Q: The target is a DUF7683 domain-containing protein from Pseudomonas.

Target sequence: MKHKIMGVVDGDDFATYETTLGIDGEALAKIMNWSQKEDHLYDYELSAAQIEALEKACSIELPRNLLLFLTSSN

Starting nanobody sequence: EVQLVESGGGLVQPGGSLRLSCAASGFTFRFGGMSWVRQAPGKGLEWIGRILIQGMTFYNPSLQSLVTISRDNSKNTLYLQMNSLRAEDTATYYCARENGKKPGGMDYWGQGTTVTVSS

A model of the two together, with the target as the first chain:
Amino acid sequence: MKHKIMGVVDGDDFATYETTLGIDGEALAKIMNWSQKEDHLYDYELSAAQIEALEKACSIELPRNLLLFLTSSN
Amino acid sequence: EVQLVESGGGLVQPGGSLRLSCAASGFTFRFGGMSWVRQAPGKGLEWIGRILIQGMTFYNPSLQSLVTISRDNSKNTLYLQMNSLRAEDTATYYCARENGKKPGGMDYWGQGTTVTVSS
């Protein structure tokens, strides 16, 4: 399973930003505050705090002018 | 206003197949996770499965051999393909939008479409 951040201008149906996260599942679960295995089977709109935590954990910069989603793929 | 409208229900023979549709409007369908849920007469809600933004699907293990969920983002439409239908699959079938902020939260539901499996 791969985790990506997709960014979209609010109201658009096309992502203008994508990046694949280089983060292990346990670190991601801590940032997302997941308590059950099934919690990772959803997509999430990221909060500002989650964005900041991901930036630090992955040593990346994420755009703050977009709606950001944590998504999963095979 | 978010709207979800299911269609394609009806009477079907045991062993038959049926494809249900869910037409979505009032939100950016492309960036919404979606679920199918059913309710047999006199029973509680039974989650069927979900499809994620990028197309990964997850199913109720008891139903996974009978159902396939797909989406067509160009038509803002969610589908449920059901095969090898049995009388116990008689139910009202709902589509629902995942709220995206917490797991297991569905914030908008359709009115449902009824499937009757009868010999």

All structures and binding outcomes here are computed predictions, not measurements.

How should the nanobody's P103G variant rank against the starting design, our first reference?

A: Below the reference in predicted binding. P103, in CDR3, rests against the target's D39, Y42 and Y44. Glycine lacks the ring that makes those contacts, and the variant has no reliable modelled placement.

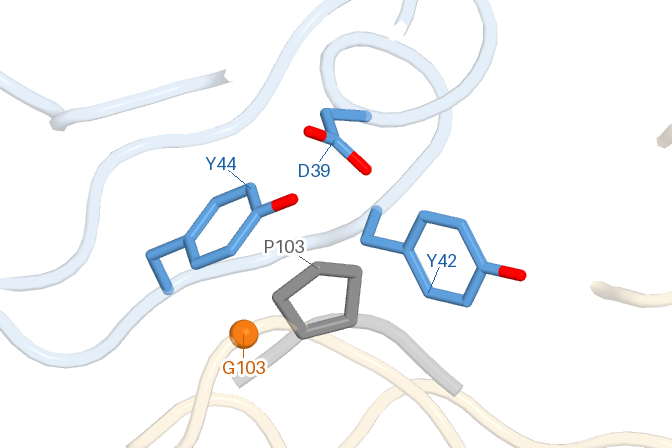
P103G, with the old side chain in gray, the new residue in orange, and target D39, Y42 and Y44 in blue. Here and below, any dashes link polar atoms that lie close in one sampled model; a bond that most other predictions lack is treated as absent in the text.

Q: Is G100W a gain-of-affinity change?

A: No, predicted affinity falls. G100 in CDR3 makes a backbone-to-backbone hydrogen bond with target E45. Tryptophan leaves the binding geometry uncertain, perhaps because so close an approach allows little room for a side chain.

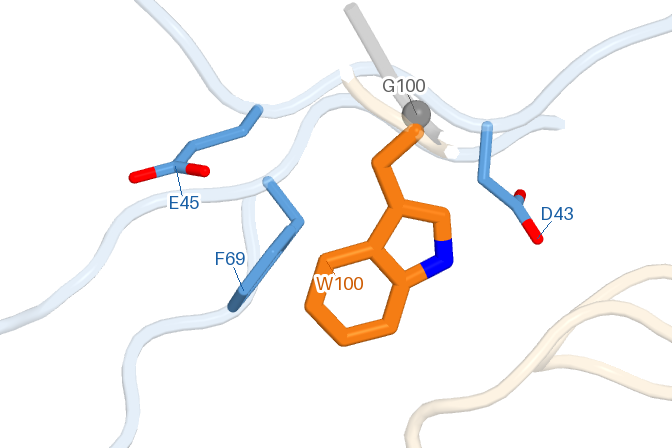
G100W beside target D43, E45 and F69.

Q: Would the nanobody bind better or worse after I53T?

A: Worse, by prediction. I53 in CDR2 hydrogen-bonds through its backbone to target D43 and lies against D43, F69 and T71. Threonine gives no dependable pose; being smaller and more polar, it may cover that patch poorly.

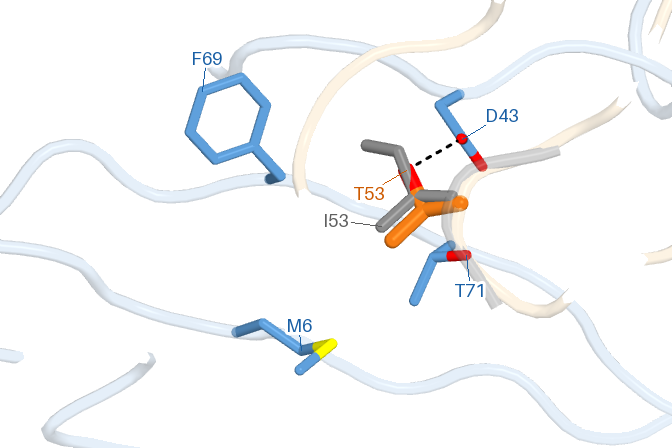
I53T with target M6, D43, F69 and T71.

Q: Does the G104D variant bind less or more avidly than the reference?

A: Less avidly, as modelled. The backbone of G104 in CDR3 hydrogen-bonds to target Y42. Aspartate's bulk and charge could disturb that fit, though the variant's structure is too uncertain to tell.

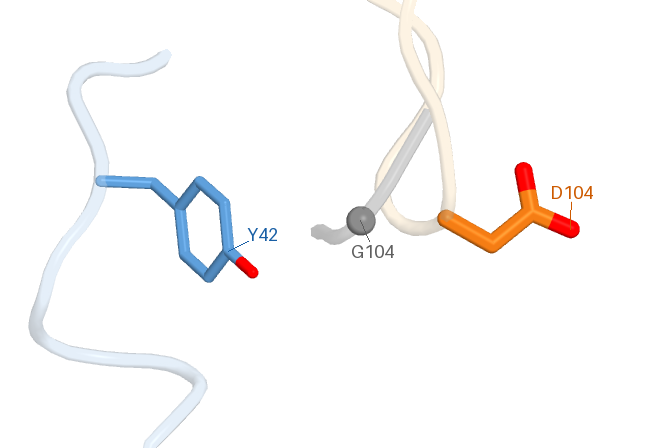
G104D laid onto the reference pose, with target Y42.

Q: Where does G100D rank?

A: Below the reference in computed binding. No clear pose emerges to show whether the backbone bond to target E45 survives. Crowding is again plausible, and the target's acidic D43 and E45 might also repel aspartate.

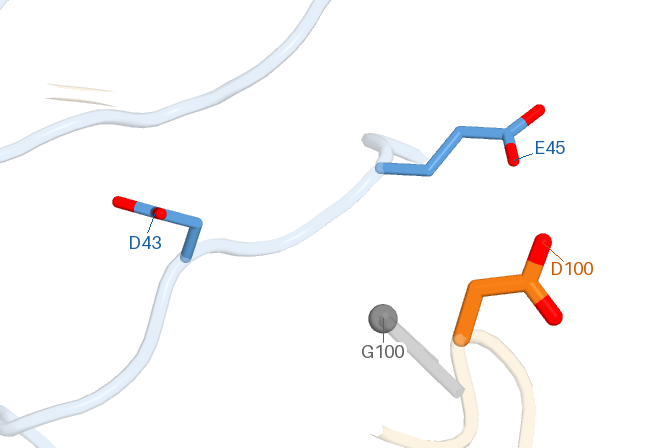
G100D laid onto the reference pose, with target D43 and E45.

Q: Does Q54Y gain affinity?

A: No, it is predicted to lose affinity. Q54 in CDR2 touches target M6 and T71 and hydrogen-bonds to T71. The tyrosine variant cannot be placed reliably, and its rigid ring may be too large here.

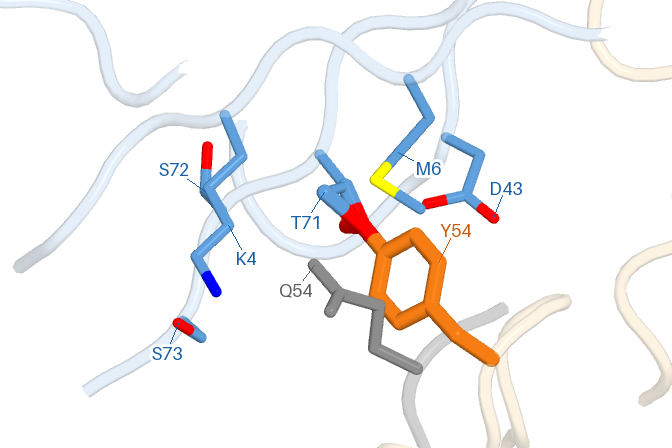
Q54Y among target K4, M6, D43, T71, S72 and S73.

Q: Is binding better or worse after Q54S?

A: Better, in the prediction, so this becomes the reference. Serine gives up target M6, still touches T71, and hydrogen-bonds to the backbone of S72 instead. The nanobody's L52 now reaches target S72, and its I53 reaches target M6, suggesting that a shorter side chain lets CDR2 settle closer.

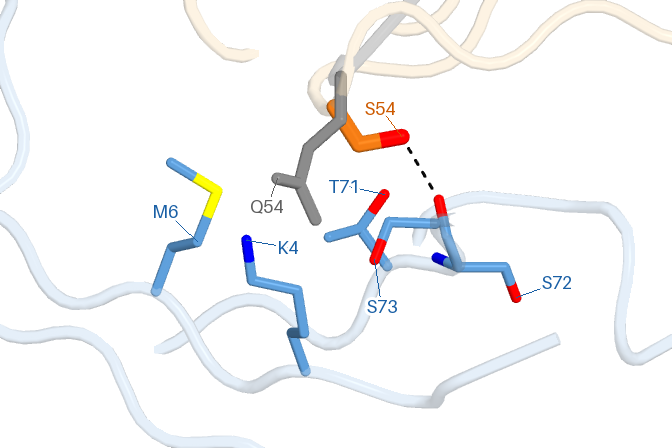
Q54S among target K4, M6, T71, S72 and S73.

Q: With Q54S kept, does P103S bind less or more avidly?

A: Far less avidly, as computed. Proline's contacts with target D39, Y42 and Y44 disappear, and serine forms no lasting replacement. A small hydroxyl group seems a poor substitute for a nonpolar ring against tyrosines.

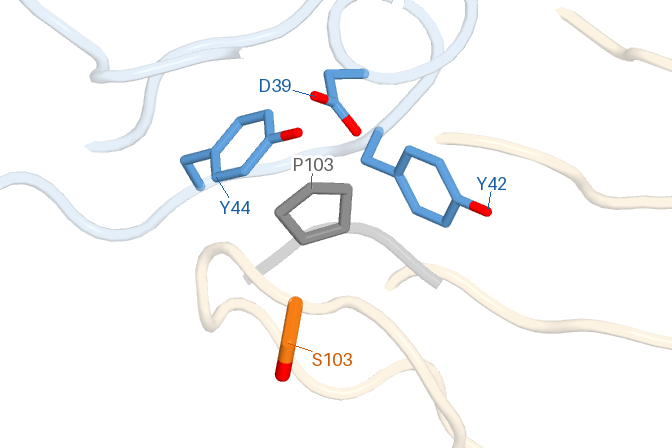
P103S with target D39, Y42 and Y44.

Q: How does F31L rank against the reference?

A: Far below it in predicted binding. F31 in CDR1 spans target V8, D13, F14, A15 and F69, whereas leucine reaches only V8 and F69. New hydrogen bonds elsewhere, including nanobody T28 to the backbone of target D12, do not compensate. This largely hydrophobic patch appears to need the broad aromatic ring.

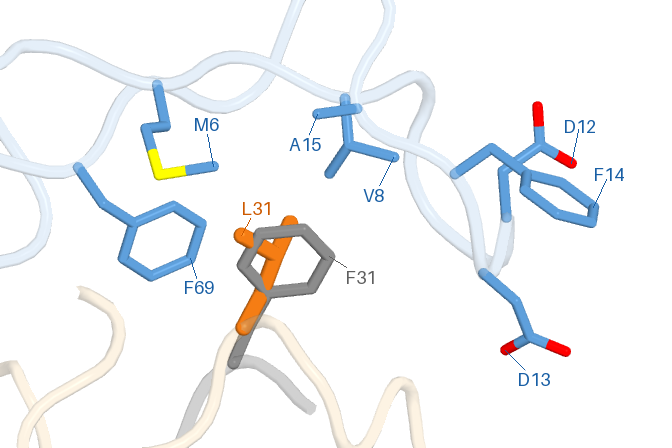
F31L with target M6, V8, D12, D13, F14, A15 and F69.

Q: Is I53V a gain-of-affinity change?

A: No, modelled affinity drops sharply. Isoleucine contacts target M6, D43, F69 and T71 in this reference, while valine yields no trustworthy pose. Valine is also nonpolar and branched but one carbon smaller, so reach probably matters.

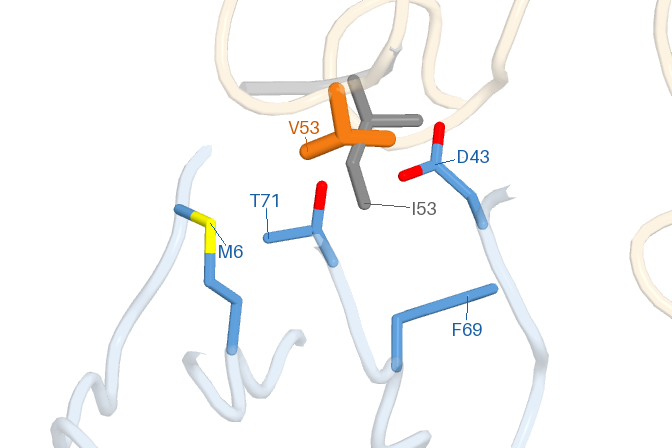
I53V with target M6, D43, F69 and T71.

Q: Would P103G bind better or worse now that Q54S is present?

A: Worse, the prediction says. Glycine only grazes target Y42, losing D39 and Y44, and the nanobody's I53 slips off target T71. Removing proline may cost both contact surface and loop stiffness.

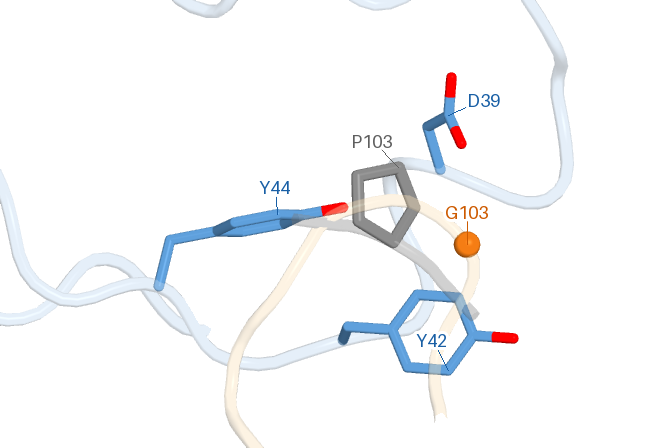
P103G beside target D39, Y42 and Y44.

Q: Does G32R bind less or more avidly?

A: More avidly, by prediction, and it joins Q54S in the reference. G32 in CDR1 has no persistent target contact, and arginine only brushes target D43. A positive charge near an acidic surface may help, but so faint a contact does not explain the gain.

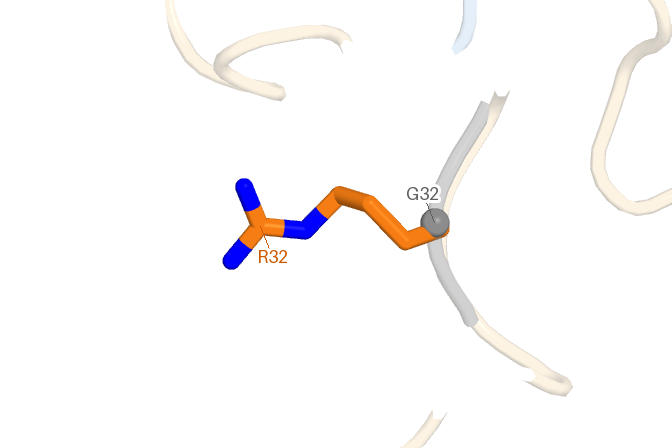
G32R, with no target residue close enough to be drawn.

Q: Where does I53N rank against this new reference?

A: Far below it in computed binding. Asparagine keeps the backbone bond to target D43 but trades packing against D43 and F69 for T71. CDR1 contacts also shift, and even a new salt bridge from nanobody R32 to target E45 does not offset the loss. Together with threonine and valine, this suggests a need for both length and hydrophobicity.

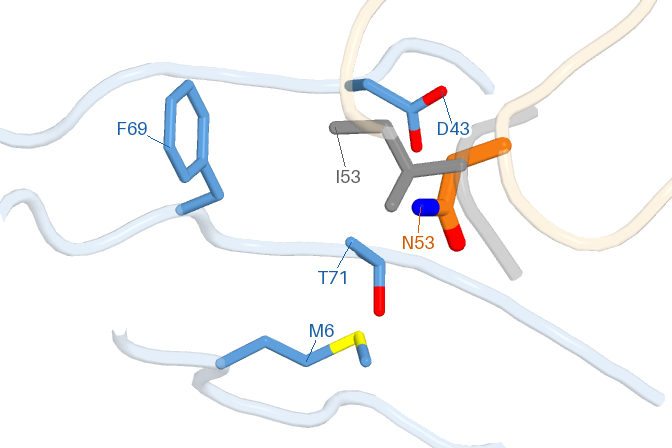
I53N with target M6, D43, F69 and T71.

Q: Does L52Q raise affinity?

A: No, predicted affinity is much lower. L52 in CDR2 sits against target L41, Y42, D43 and S72. Glutamine hydrogen-bonds to S72 and the L41 backbone but keeps packing only against D43. The nanobody's S54 and M56 lose contacts, and its E98 comes near the like-charged target D43. The new bonds apparently fail to repay those costs.

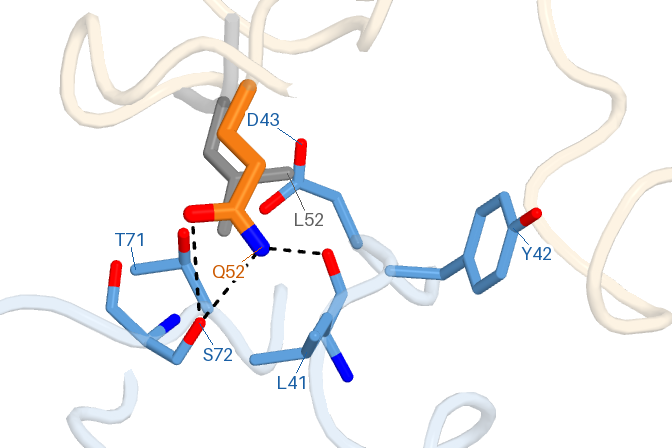
L52Q with target L41, Y42, D43, T71 and S72.

Q: Would binding be better or worse after L52R?

A: Better, as modelled, and the change is carried forward. Arginine lies along target L41 and D43, forms a salt bridge with D43, and hydrogen-bonds to T71 and the backbones of L41 and S72. Nanobody R32 also pairs with target E45, although some packing is lost, including nanobody I53 against target F69. Since glutamine also offers hydrogen bonds, arginine's charge and reach are the likely difference.

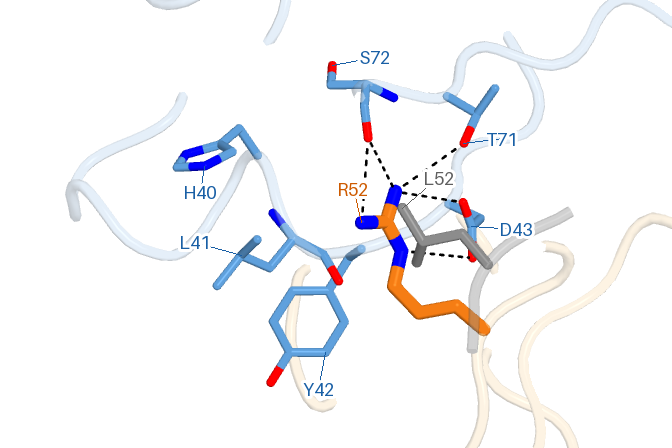
L52R with target H40, L41, Y42, D43, T71 and S72.

Q: On that reference, does F58V bind less or more avidly?

A: Much less avidly, by prediction. F58 in CDR2 leans on L41 in a target helix, and valine seems too short to reach it. Nanobody R52 also loses its packing against target D43.

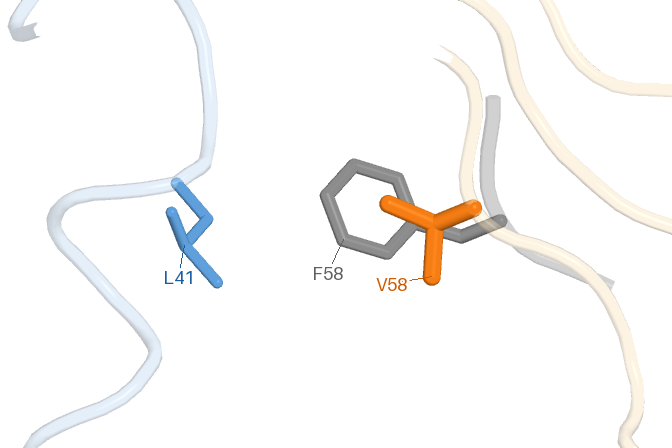
F58V beside target L41.

Q: How should G100F rank?

A: Far below the reference in predicted binding. Glycine's backbone bond to target E45 gives way to an unresolved pose. With tryptophan, aspartate and phenylalanine all losing, the position probably depends on glycine's small size or backbone freedom.

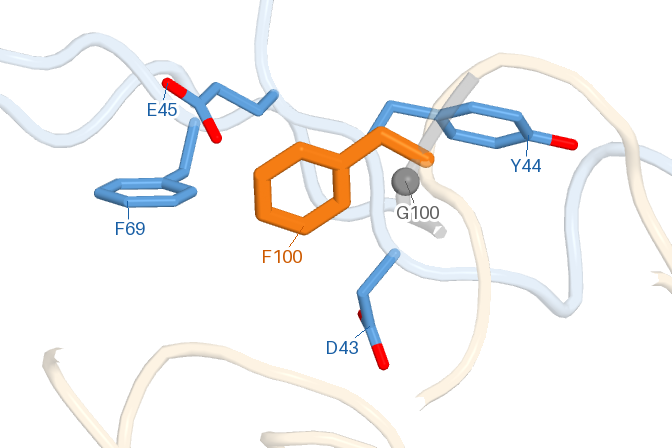
G100F laid onto the reference pose, with target D43, Y44, E45 and F69.

Q: Is P103G a gain-of-affinity change with both new arginines present?

A: No, computed affinity falls steeply. Proline's fit against target D39, Y42 and Y44 shrinks to a glancing touch on Y42. The nanobody's K102 picks up target N33, S35 and D39 without making up the difference.

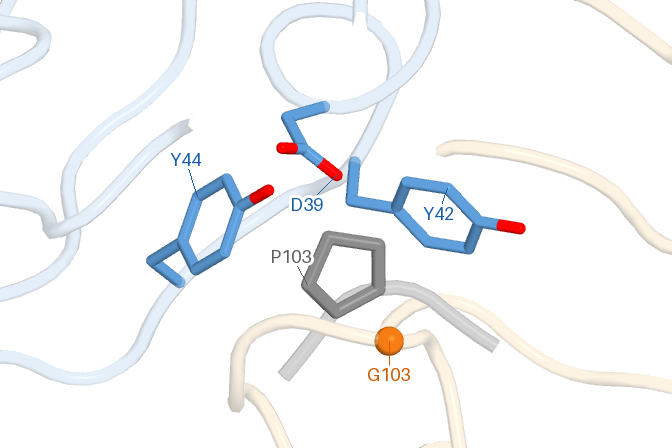
P103G shown with target D39, Y42 and Y44.

Q: Would the nanobody bind better or worse after P103V?

A: Far worse, in the prediction. No convincing pose shows valine taking over the contacts with target D39, Y42 and Y44. Valine is nonpolar and similar in size, yet loses as glycine and serine do, which points to proline's ring shape and constrained backbone.

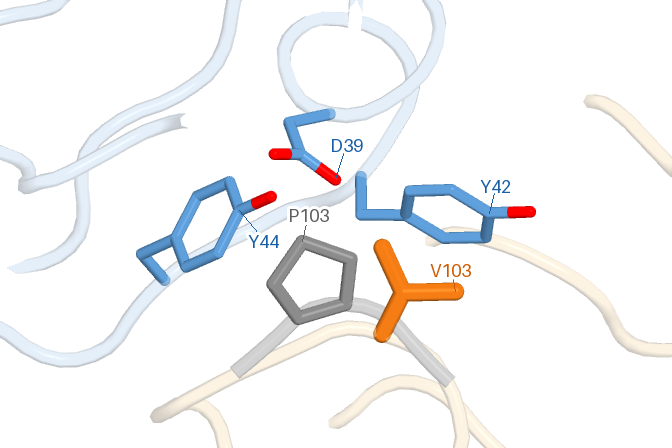
P103V with target D39, Y42 and Y44.

Q: Which design ranks best overall?

A: The one combining G32R, L52R and Q54S. It is predicted to bind far better than the start, with moderate confidence in the modelled interface.

Final sequence: EVQLVESGGGLVQPGGSLRLSCAASGFTFRFRGMSWVRQAPGKGLEWIGRIRISGMTFYNPSLQSLVTISRDNSKNTLYLQMNSLRAEDTATYYCARENGKKPGGMDYWGQGTTVTVSS

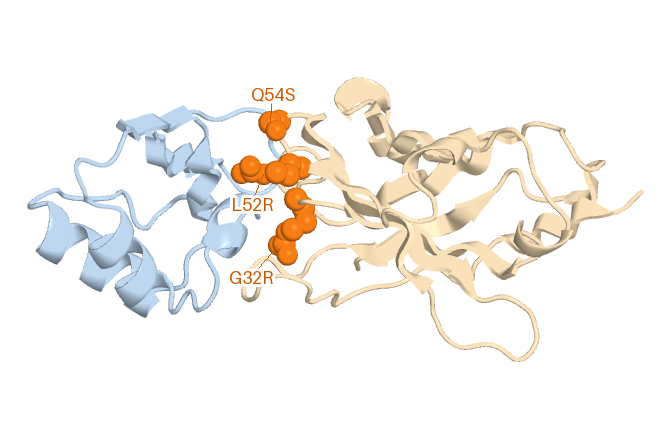
The final complex, with the target pale blue, the nanobody pale orange, and side chains that differ from the start as orange spheres.

Q: What does this target want from a binder?

A: The predictions favor positive charge facing the target's acidic D43 and E45, supplied in the final design by the nanobody's R52 and R32. They also favor well-fitted nonpolar side chains: aromatic F31 over the target's V8, F14 and F69, aromatic F58 on its L41, isoleucine at 53 against its D43 and T71, and proline at 103 against its D39, Y42 and Y44.

Small residues are preferred elsewhere on the nanobody: serine at 54, and glycine at 100 and 104, whose backbones can bond to target E45 and Y42 respectively. The predictions disfavor smaller side chains at 31, 53 and 58, polar ones at 53, glutamine at 52, aromatic bulk at 54 or 100, aspartate at 100 or 104, and giving up the proline at 103.